Interviewer: The target is an RNA-binding S4 domain-containing protein from Eubacteriales, possibly just one domain of it, and the binder is an antibody Fv, numbered sequentially along each chain.

Target sequence: MSEAVFIGTDFIRLDAFLKLCGAATTGGEAKLAVGGGLVLVNGEVCTARGRKLRENDEITYENAVYTVRKWIK

Starting design: VH: EVQLVESGGGLVQPGGSLRLSCAASGFILGIVSIHWVRQAPGKGLEWVASIRASLGSIYYADSVKGRFTISADTSKNTAYLQMNSLRAEDTAVYYCARLVPAALDYWGQGTLVTVSS VL: DIQMTQSPSSLSASVGDRVTITCRASQRVYDYYRLAWYQQKPGKAPKLLIYSASRLYSGVPSRFSGSRSGTDFTLTISSLQPEDFATYYCQQMNKNNSATFGQGTKVEIK

Predicted starting complex, target first:
């Protein structure tokens, strides 16, 4: 089961998401992780830091899987 | 180009100590998990330990906990495995590998550790 | 921790044969994204073949495929080639970042 990460907007950038969920500790780490091909979005390598993640997108980094969820009201 | 190079293996007596190094190039070691995996002669793969320096996350297999210490020097882009109180059953080729994205995609060539009287 | 039981321990097959290797997890693996298959030739480090249970790693021939059914994870070689003589390992990464390998399957070509 993946870890749910709640966002308050319609989408979040991939680099911002990695920081939000604690998968990356700094923006610099997030930038290097994405640019280095270390992150999967929906099972595929994604190198676009600004990839817009929306509800139900799944992000894999290292040994963890995160699912984007939206706050309800 | 991504590379991992192990060094520091050799012959050591039971109860002795040895430090292995895993030098990384082509990526920043501290932002991924580095894993040590060993293989005894004629046997399968056995996970030993892992470190992700950026998170301070360190894990050990039960068979080595208390005897082995994994560490990293991010300024040298190098991970280490300090092996103390070595036993004959620790005899193996020791590989380091990086975890990316959810699998060990690059492995070093391995370094042999022989624990024998 | 999840244990991985791999079968068979060895097999012999002819070039062109379809070969299937199975790993069974000791309990349901919800996060199949952490399942991988490796090939190892004598004297060499393992090479990644399949990640996330079924995704082909870059540069790996398309004759290799992976699948999942319940607690069973399968590596298939659709048409065995001479260079596929090797030992194959499955691997599951536990939530605590530890890894569990299957015991290995040695593939010998007749």

Which site are we looking at?

Designer: A surface spanning the target's helical stretch from Glu29 to Ala33, loop residues such as Leu38 and Leu40, and the strands and turn from Glu58 to Val65. All structures and binding changes here come from prediction, not measurement. The starting design, our initial reference, has no reliable pose, so its residues have no contacts we can assign.

Interviewer: What happens with heavy Leu99Pro/light Tyr30His, in CDR-H3 and CDR-L1?

Designer: That variant ranks worse. Its placement stays uncertain, so contacts cannot tell us why.

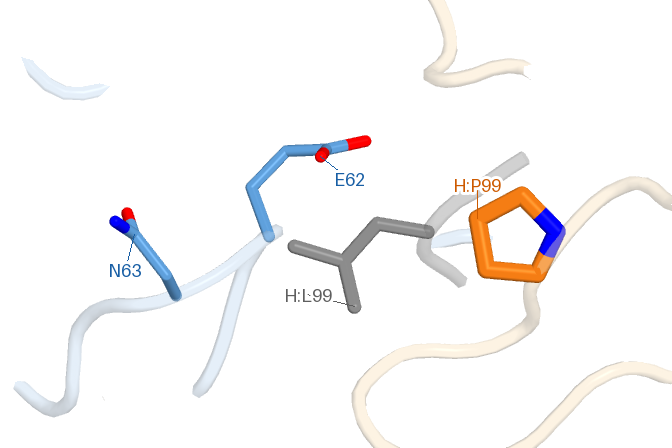
Heavy Leu99Pro near target Glu62 and Asn63, with the old side chain gray, the new one orange and target residues blue. Each close-up shows one of several predicted models, with close polar atoms joined by dashes; only those that persist from model to model count as bonds in the text.

Interviewer: And light Asn97Asp, in CDR-L3?

Designer: Predicted affinity decreases. The mutation adds negative charge at nearly the same size, and no clear pose emerges.

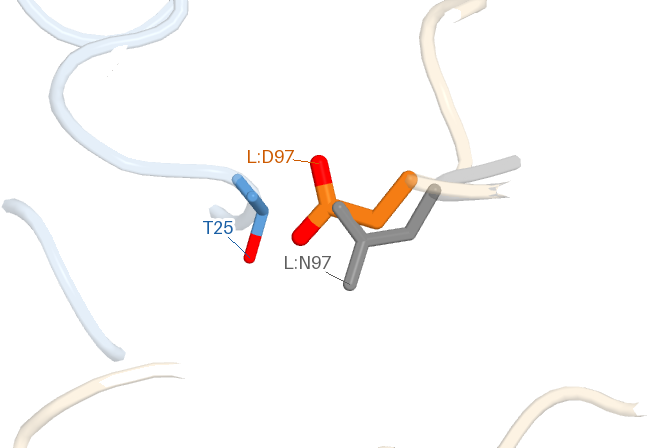
Light Asn97Asp near target Thr25, with the old binder overlaid on the new pose.

Interviewer: How about heavy Val100Ile/light Asp31Tyr/light Ser52Tyr?

Designer: With larger side chains in CDR-H3, CDR-L1 and CDR-L2, it comes out behind in the prediction, still without a settled position.

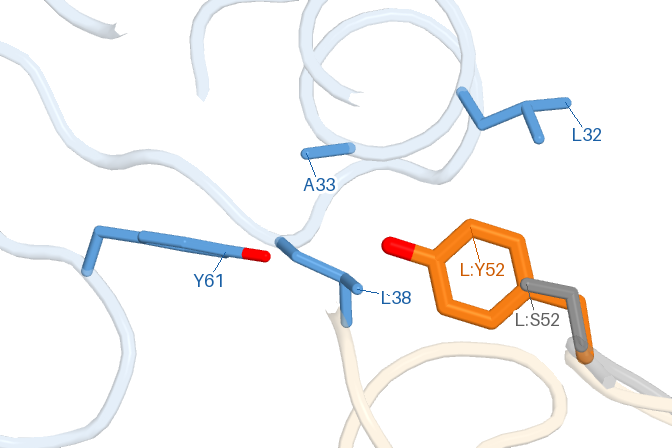
Light Ser52Tyr near target Leu32, Ala33, Leu38 and Tyr61, with the old binder overlaid on the new pose.

Interviewer: Heavy Ser33Trp/heavy Arg52His/light Tyr30Ser?

Designer: This combination, across CDR-H1, CDR-H2 and CDR-L1, ranks worse. There is no dependable interface to interpret.

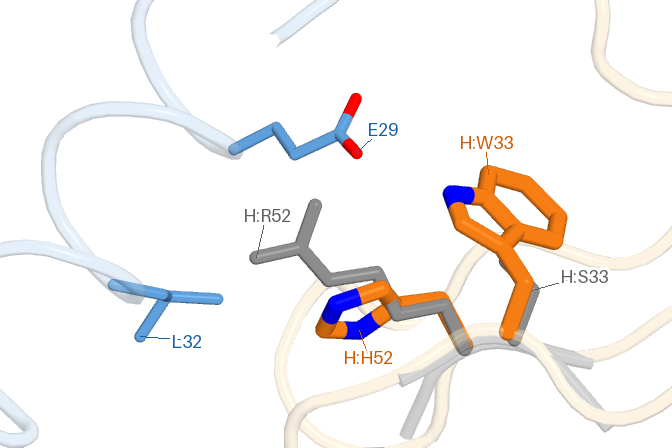
Heavy Arg52His and Ser33Trp near target Glu29 and Leu32, with the old binder overlaid on the new pose.

Interviewer: What does light Tyr33Lys do?

Designer: It trades a CDR-L1 aromatic ring for a flexible, charged chain. Predicted affinity decreases, and the docking remains unresolved.

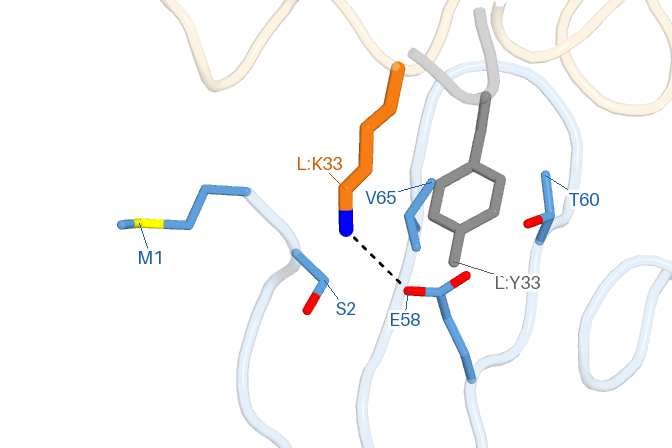
Light Tyr33Lys with target Met1, Ser2, Glu58, Thr60 and Val65.

Interviewer: And heavy Ile31Arg/light Arg34His, in the first CDR of each chain?

Designer: The pair comes out behind in the prediction, with no trustworthy pose to separate their effects.

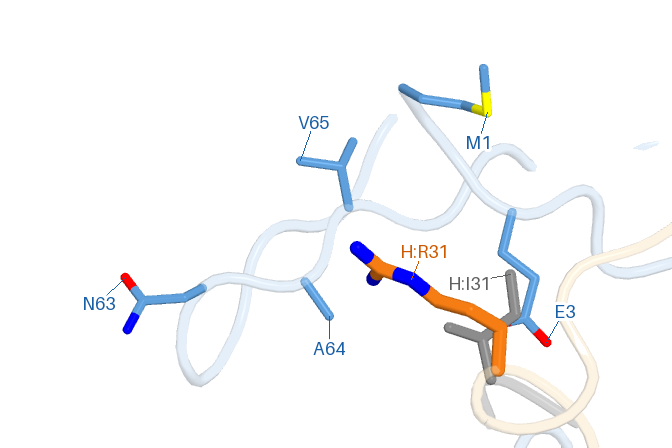
Heavy Ile31Arg near target Met1, Glu3, Asn63 and Val65, with the old binder overlaid on the new pose.

Interviewer: Where does heavy Arg52Leu/heavy Pro101Lys/light Tyr33Met land?

Designer: It ranks worse. A positive charge leaves CDR-H2 and another appears in CDR-H3, but the complex stays ill-defined.

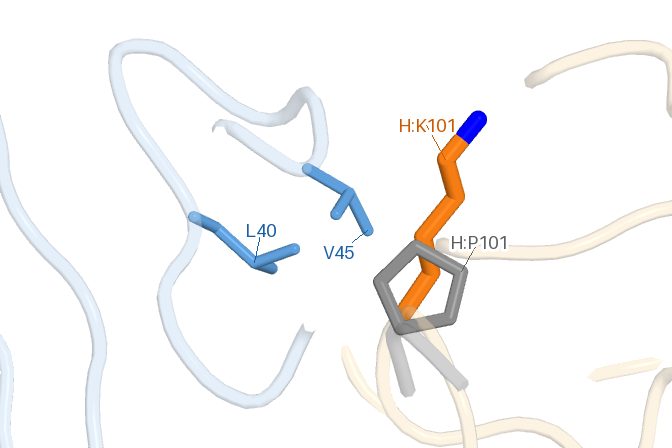
Heavy Pro101Lys near target Leu40 and Val45, with the old binder overlaid on the new pose.

Interviewer: What about heavy Ile31Leu alone?

Designer: Only the branching of the side chain changes. Predicted affinity decreases, for no reason the uncertain structure can show.

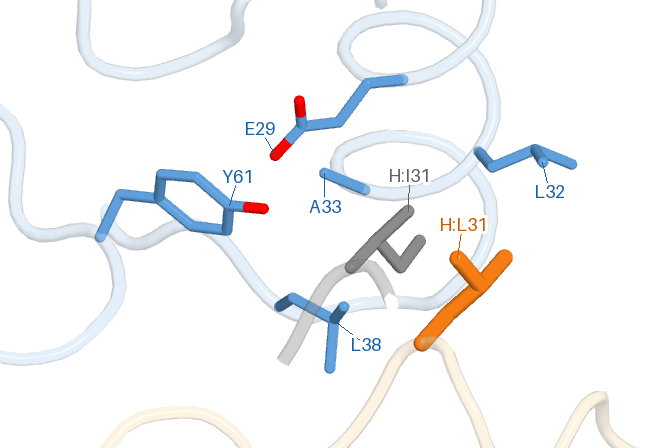
Heavy Ile31Leu with target Glu29, Leu32, Ala33, Leu38 and Tyr61.

Interviewer: Heavy Arg52Ile/heavy Val100Asp?

Designer: Both shift the net charge toward negative. The variant comes out behind in the prediction and lacks a convincing pose.

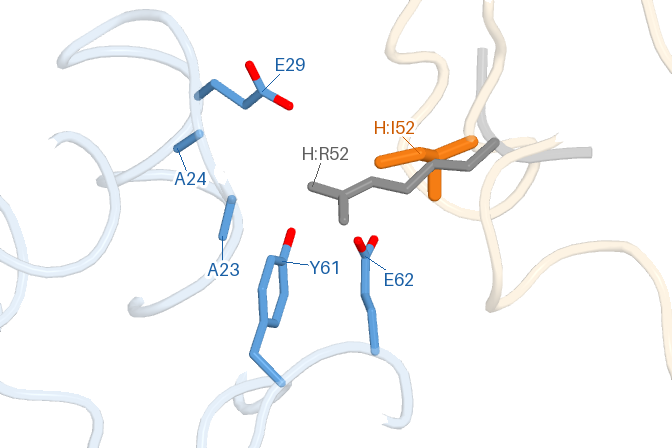
Heavy Arg52Ile with target Ala23, Glu29, Tyr61 and Glu62.

Interviewer: How does heavy Leu55Tyr fare, in CDR-H2?

Designer: It ranks worse, and the aromatic ring finds no definite partner.

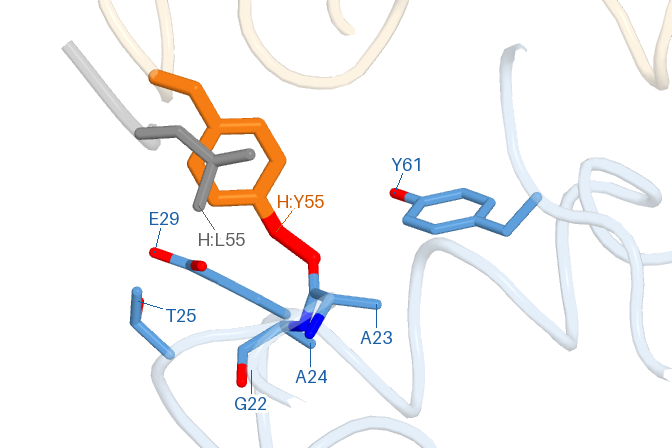
Heavy Leu55Tyr with target Gly22, Thr25, Glu29 and Tyr61.

Interviewer: And heavy Ile31Gln?

Designer: With a polar amide there, predicted affinity decreases. The placement is again unclear, and the starting design remains the reference.

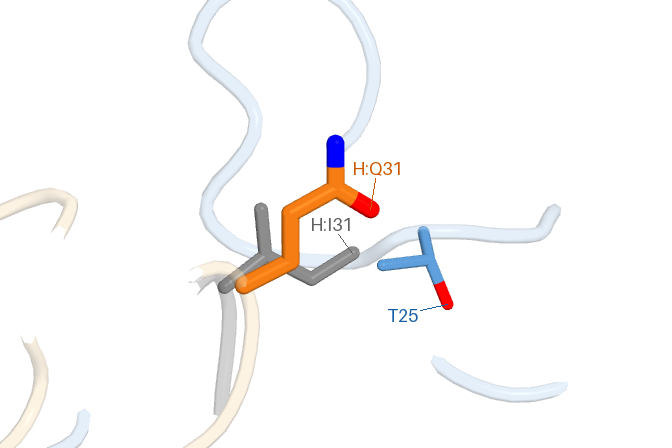
Heavy Ile31Gln near target Thr25, with the old binder overlaid on the new pose.

Interviewer: What about heavy Leu55Lys/heavy Pro101Ala?

Designer: Neither old residue has assignable contacts. The variant ranks far better and becomes the reference, now with a defined pose. Heavy Lys55 hydrogen-bonds to the backbone of target Gly22 and rests against Thr25, while heavy Ala101 forms a backbone-to-backbone hydrogen bond with target Glu62.

Lysine can donate a hydrogen bond where leucine's side chain cannot, and replacing proline frees a backbone NH. Either may help, but they arrive together. The earlier variant containing heavy Pro101Lys also freed that NH, so this change does not guarantee a pose.

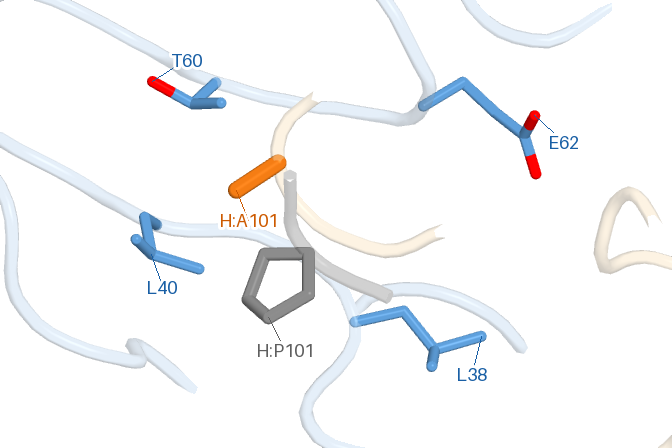
Heavy Pro101Ala with target Leu38, Leu40, Thr60 and Glu62.

Interviewer: From there, what does heavy Lys55Phe/light Tyr33Leu/light Asn97Ala do?

Designer: In the reference, heavy Lys55 has those contacts with target Gly22 and Thr25. Light Tyr33 lies against target Met1, Ser2, Ala64 and Val65, and light Asn97 hydrogen-bonds to target Asn63. Predicted affinity decreases sharply, and the pose is no longer reliable. Losing the polar groups and the tyrosine's broad packing face probably matters, though I cannot apportion the loss. The reference stays.

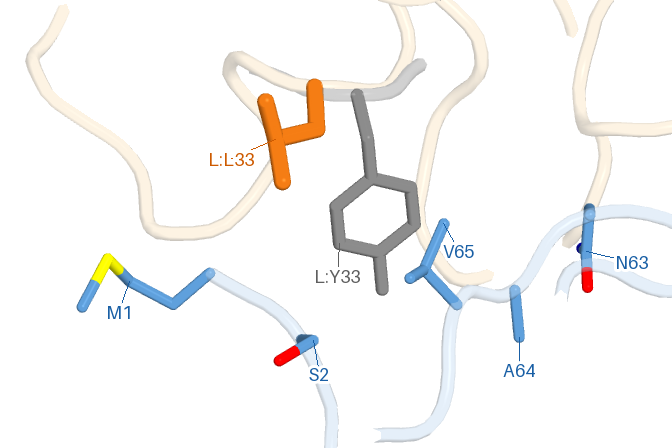
Light Tyr33Leu near target Met1, Ser2, Ala64 and Val65, with the variant overlaid on the earlier pose.

Interviewer: And heavy Ser33Thr?

Designer: This CDR-H1 serine hydrogen-bonds to target Glu62 through both its backbone and its side chain. The variant comes out ahead in the prediction and is the new reference. Threonine keeps those bonds, while the backbone bond from heavy Ile31 to target Tyr61 disappears, so the contacts do not explain the gain. Perhaps the added methyl group steadies the hydroxyl's orientation.

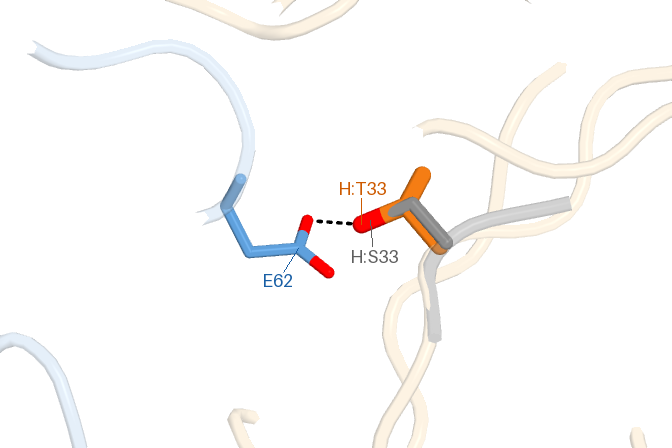
Heavy Ser33Thr with target Glu62.

Interviewer: What about its neighbors, with heavy Ile31Lys/heavy Val32Lys?

Designer: Heavy Ile31 nestles against target Glu29, Leu32, Ala33 and Leu38, and heavy Val32 also touches that Leu38. The variant ranks far worse and loses its defined pose, so it is dropped. Charged side chains likely suit this mostly nonpolar patch poorly, even with a glutamate at its edge.

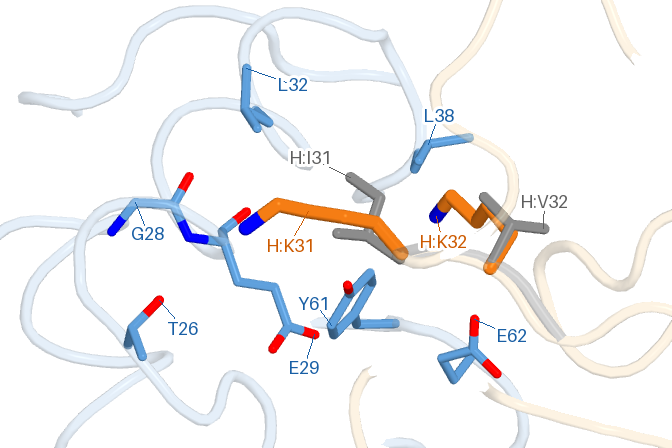
Heavy Ile31Lys and Val32Lys near target Glu29, Leu32 and Leu38, with the variant overlaid on the earlier pose.

Interviewer: How does heavy Ile31Thr/heavy Ser54Pro/light Asp31Tyr compare?

Designer: Heavy Ile31 covers the patch just described, heavy Ser54 grazes target Thr25 and Glu29, and light Asp31 hydrogen-bonds to the backbone of target Met1. This one comes out far behind in the prediction, with no dependable pose. Threonine offers less nonpolar surface, proline may distort CDR-H2, and tyrosine may not preserve the aspartate's bond. Any of these could contribute, and none is kept.

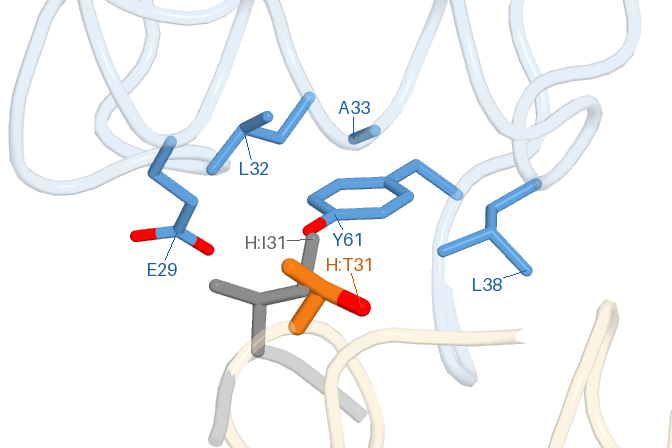
Heavy Ile31Thr near target Glu29, Leu32, Ala33 and Leu38, with the variant overlaid on the earlier pose.

Interviewer: And heavy Ile58Thr/heavy Val100Phe/light Ser52Gly?

Designer: Heavy Ile58 in CDR-H2 and light Ser52 in CDR-L2 make no consistent contact, while heavy Val100 only brushes target Leu38 and Glu62. Predicted affinity increases, and the reference takes on all three mutations.

Heavy Phe100 now packs against target Leu38 and Leu40, and the other two positions still have no steady partner. Elsewhere, heavy Ile31 regains its backbone bond to target Tyr61, and heavy Arg52 gains a salt bridge to target Glu62. The ring plausibly reaches leucine surface that valine cannot, but no variant tests it alone.

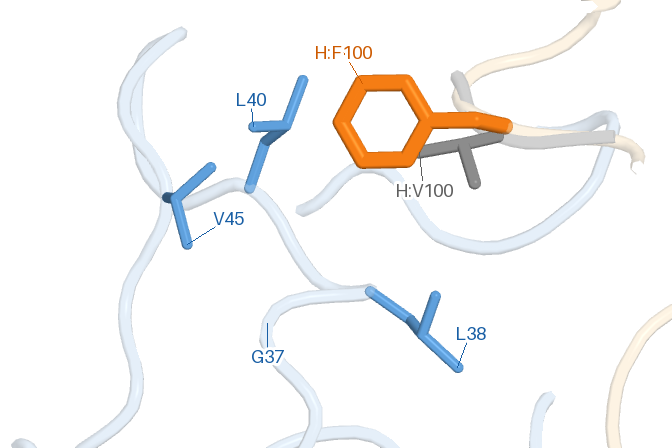
Heavy Val100Phe with target Gly37, Leu38, Leu40 and Val45.

Interviewer: What does heavy Ser54Asp do?

Designer: The serine sits in light contact with target Thr25 and Glu29. The variant ranks worse, so the reference holds. Aspartate puts a negative charge close to that Glu29. Although heavy Lys55 gains a salt bridge to the same glutamate, heavy Ile31 loses its packing on target Glu29 and Ala33 and its backbone bond to Tyr61. Repulsion probably unsettles the neighboring contacts, at a cost the new bridge does not repay.

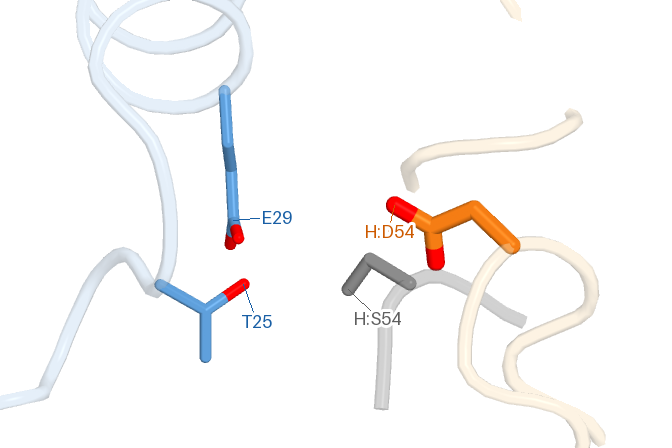
Heavy Ser54Asp with target Thr25 and Glu29.

Interviewer: Which design is best overall?

Designer: The one carrying heavy Ser33Thr/Leu55Lys/Ile58Thr/Val100Phe/Pro101Ala and light Ser52Gly. It ranks far better than the start, and its predicted interface is confident.

Final design: VH: EVQLVESGGGLVQPGGSLRLSCAASGFILGIVTIHWVRQAPGKGLEWVASIRASKGSTYYADSVKGRFTISADTSKNTAYLQMNSLRAEDTAVYYCARLFAAALDYWGQGTLVTVSS VL: DIQMTQSPSSLSASVGDRVTITCRASQRVYDYYRLAWYQQKPGKAPKLLIYGASRLYSGVPSRFSGSRSGTDFTLTISSLQPEDFATYYCQQMNKNNSATFGQGTKVEIK

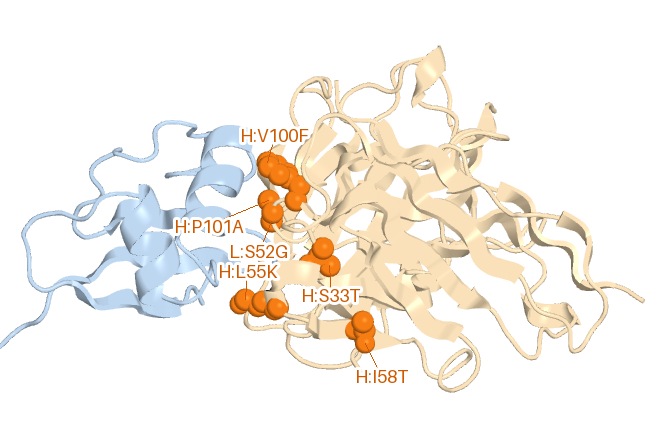
The whole final complex, with the target pale blue, the binder pale orange and side chains that differ from the start as orange spheres.

Interviewer: So what does this target want from a binder?

Designer: The predictions favor polar partners around target Glu62 and Asn63. Glu62 is held by the small hydroxyl-bearing heavy Thr33, the positive heavy Arg52, which also pairs with target Glu29, and the backbones of heavy Ala101 and Ala102. Heavy Leu99 packs against both Glu62 and Asn63, and Asn63 hydrogen-bonds with light Arg34, Asn97 and the backbones of light Asn94 and Lys95.

Beside these, they favor nonpolar cover: heavy Ile28, Ile31 and Val32 over the target's Leu32, Ala33 and Leu38 patch, heavy Phe100 on Leu38 and Leu40, and light Tyr51 on Leu40. Light Tyr33 lays its ring against target Met1, Ala64 and Val65. At the edges, heavy Lys55 reaches the backbone of target Gly22, and light Arg55 pairs with target Glu58.

They disfavor an acid at heavy 54, next to target Glu29. More tentatively, since the evidence comes from combined mutations or uncertain poses, avoid proline at heavy 101, removing the polar groups at heavy 55 and light 97, and replacing light Tyr33 or heavy Ile31. Every variant that changes that isoleucine, even to leucine, comes out behind in the prediction.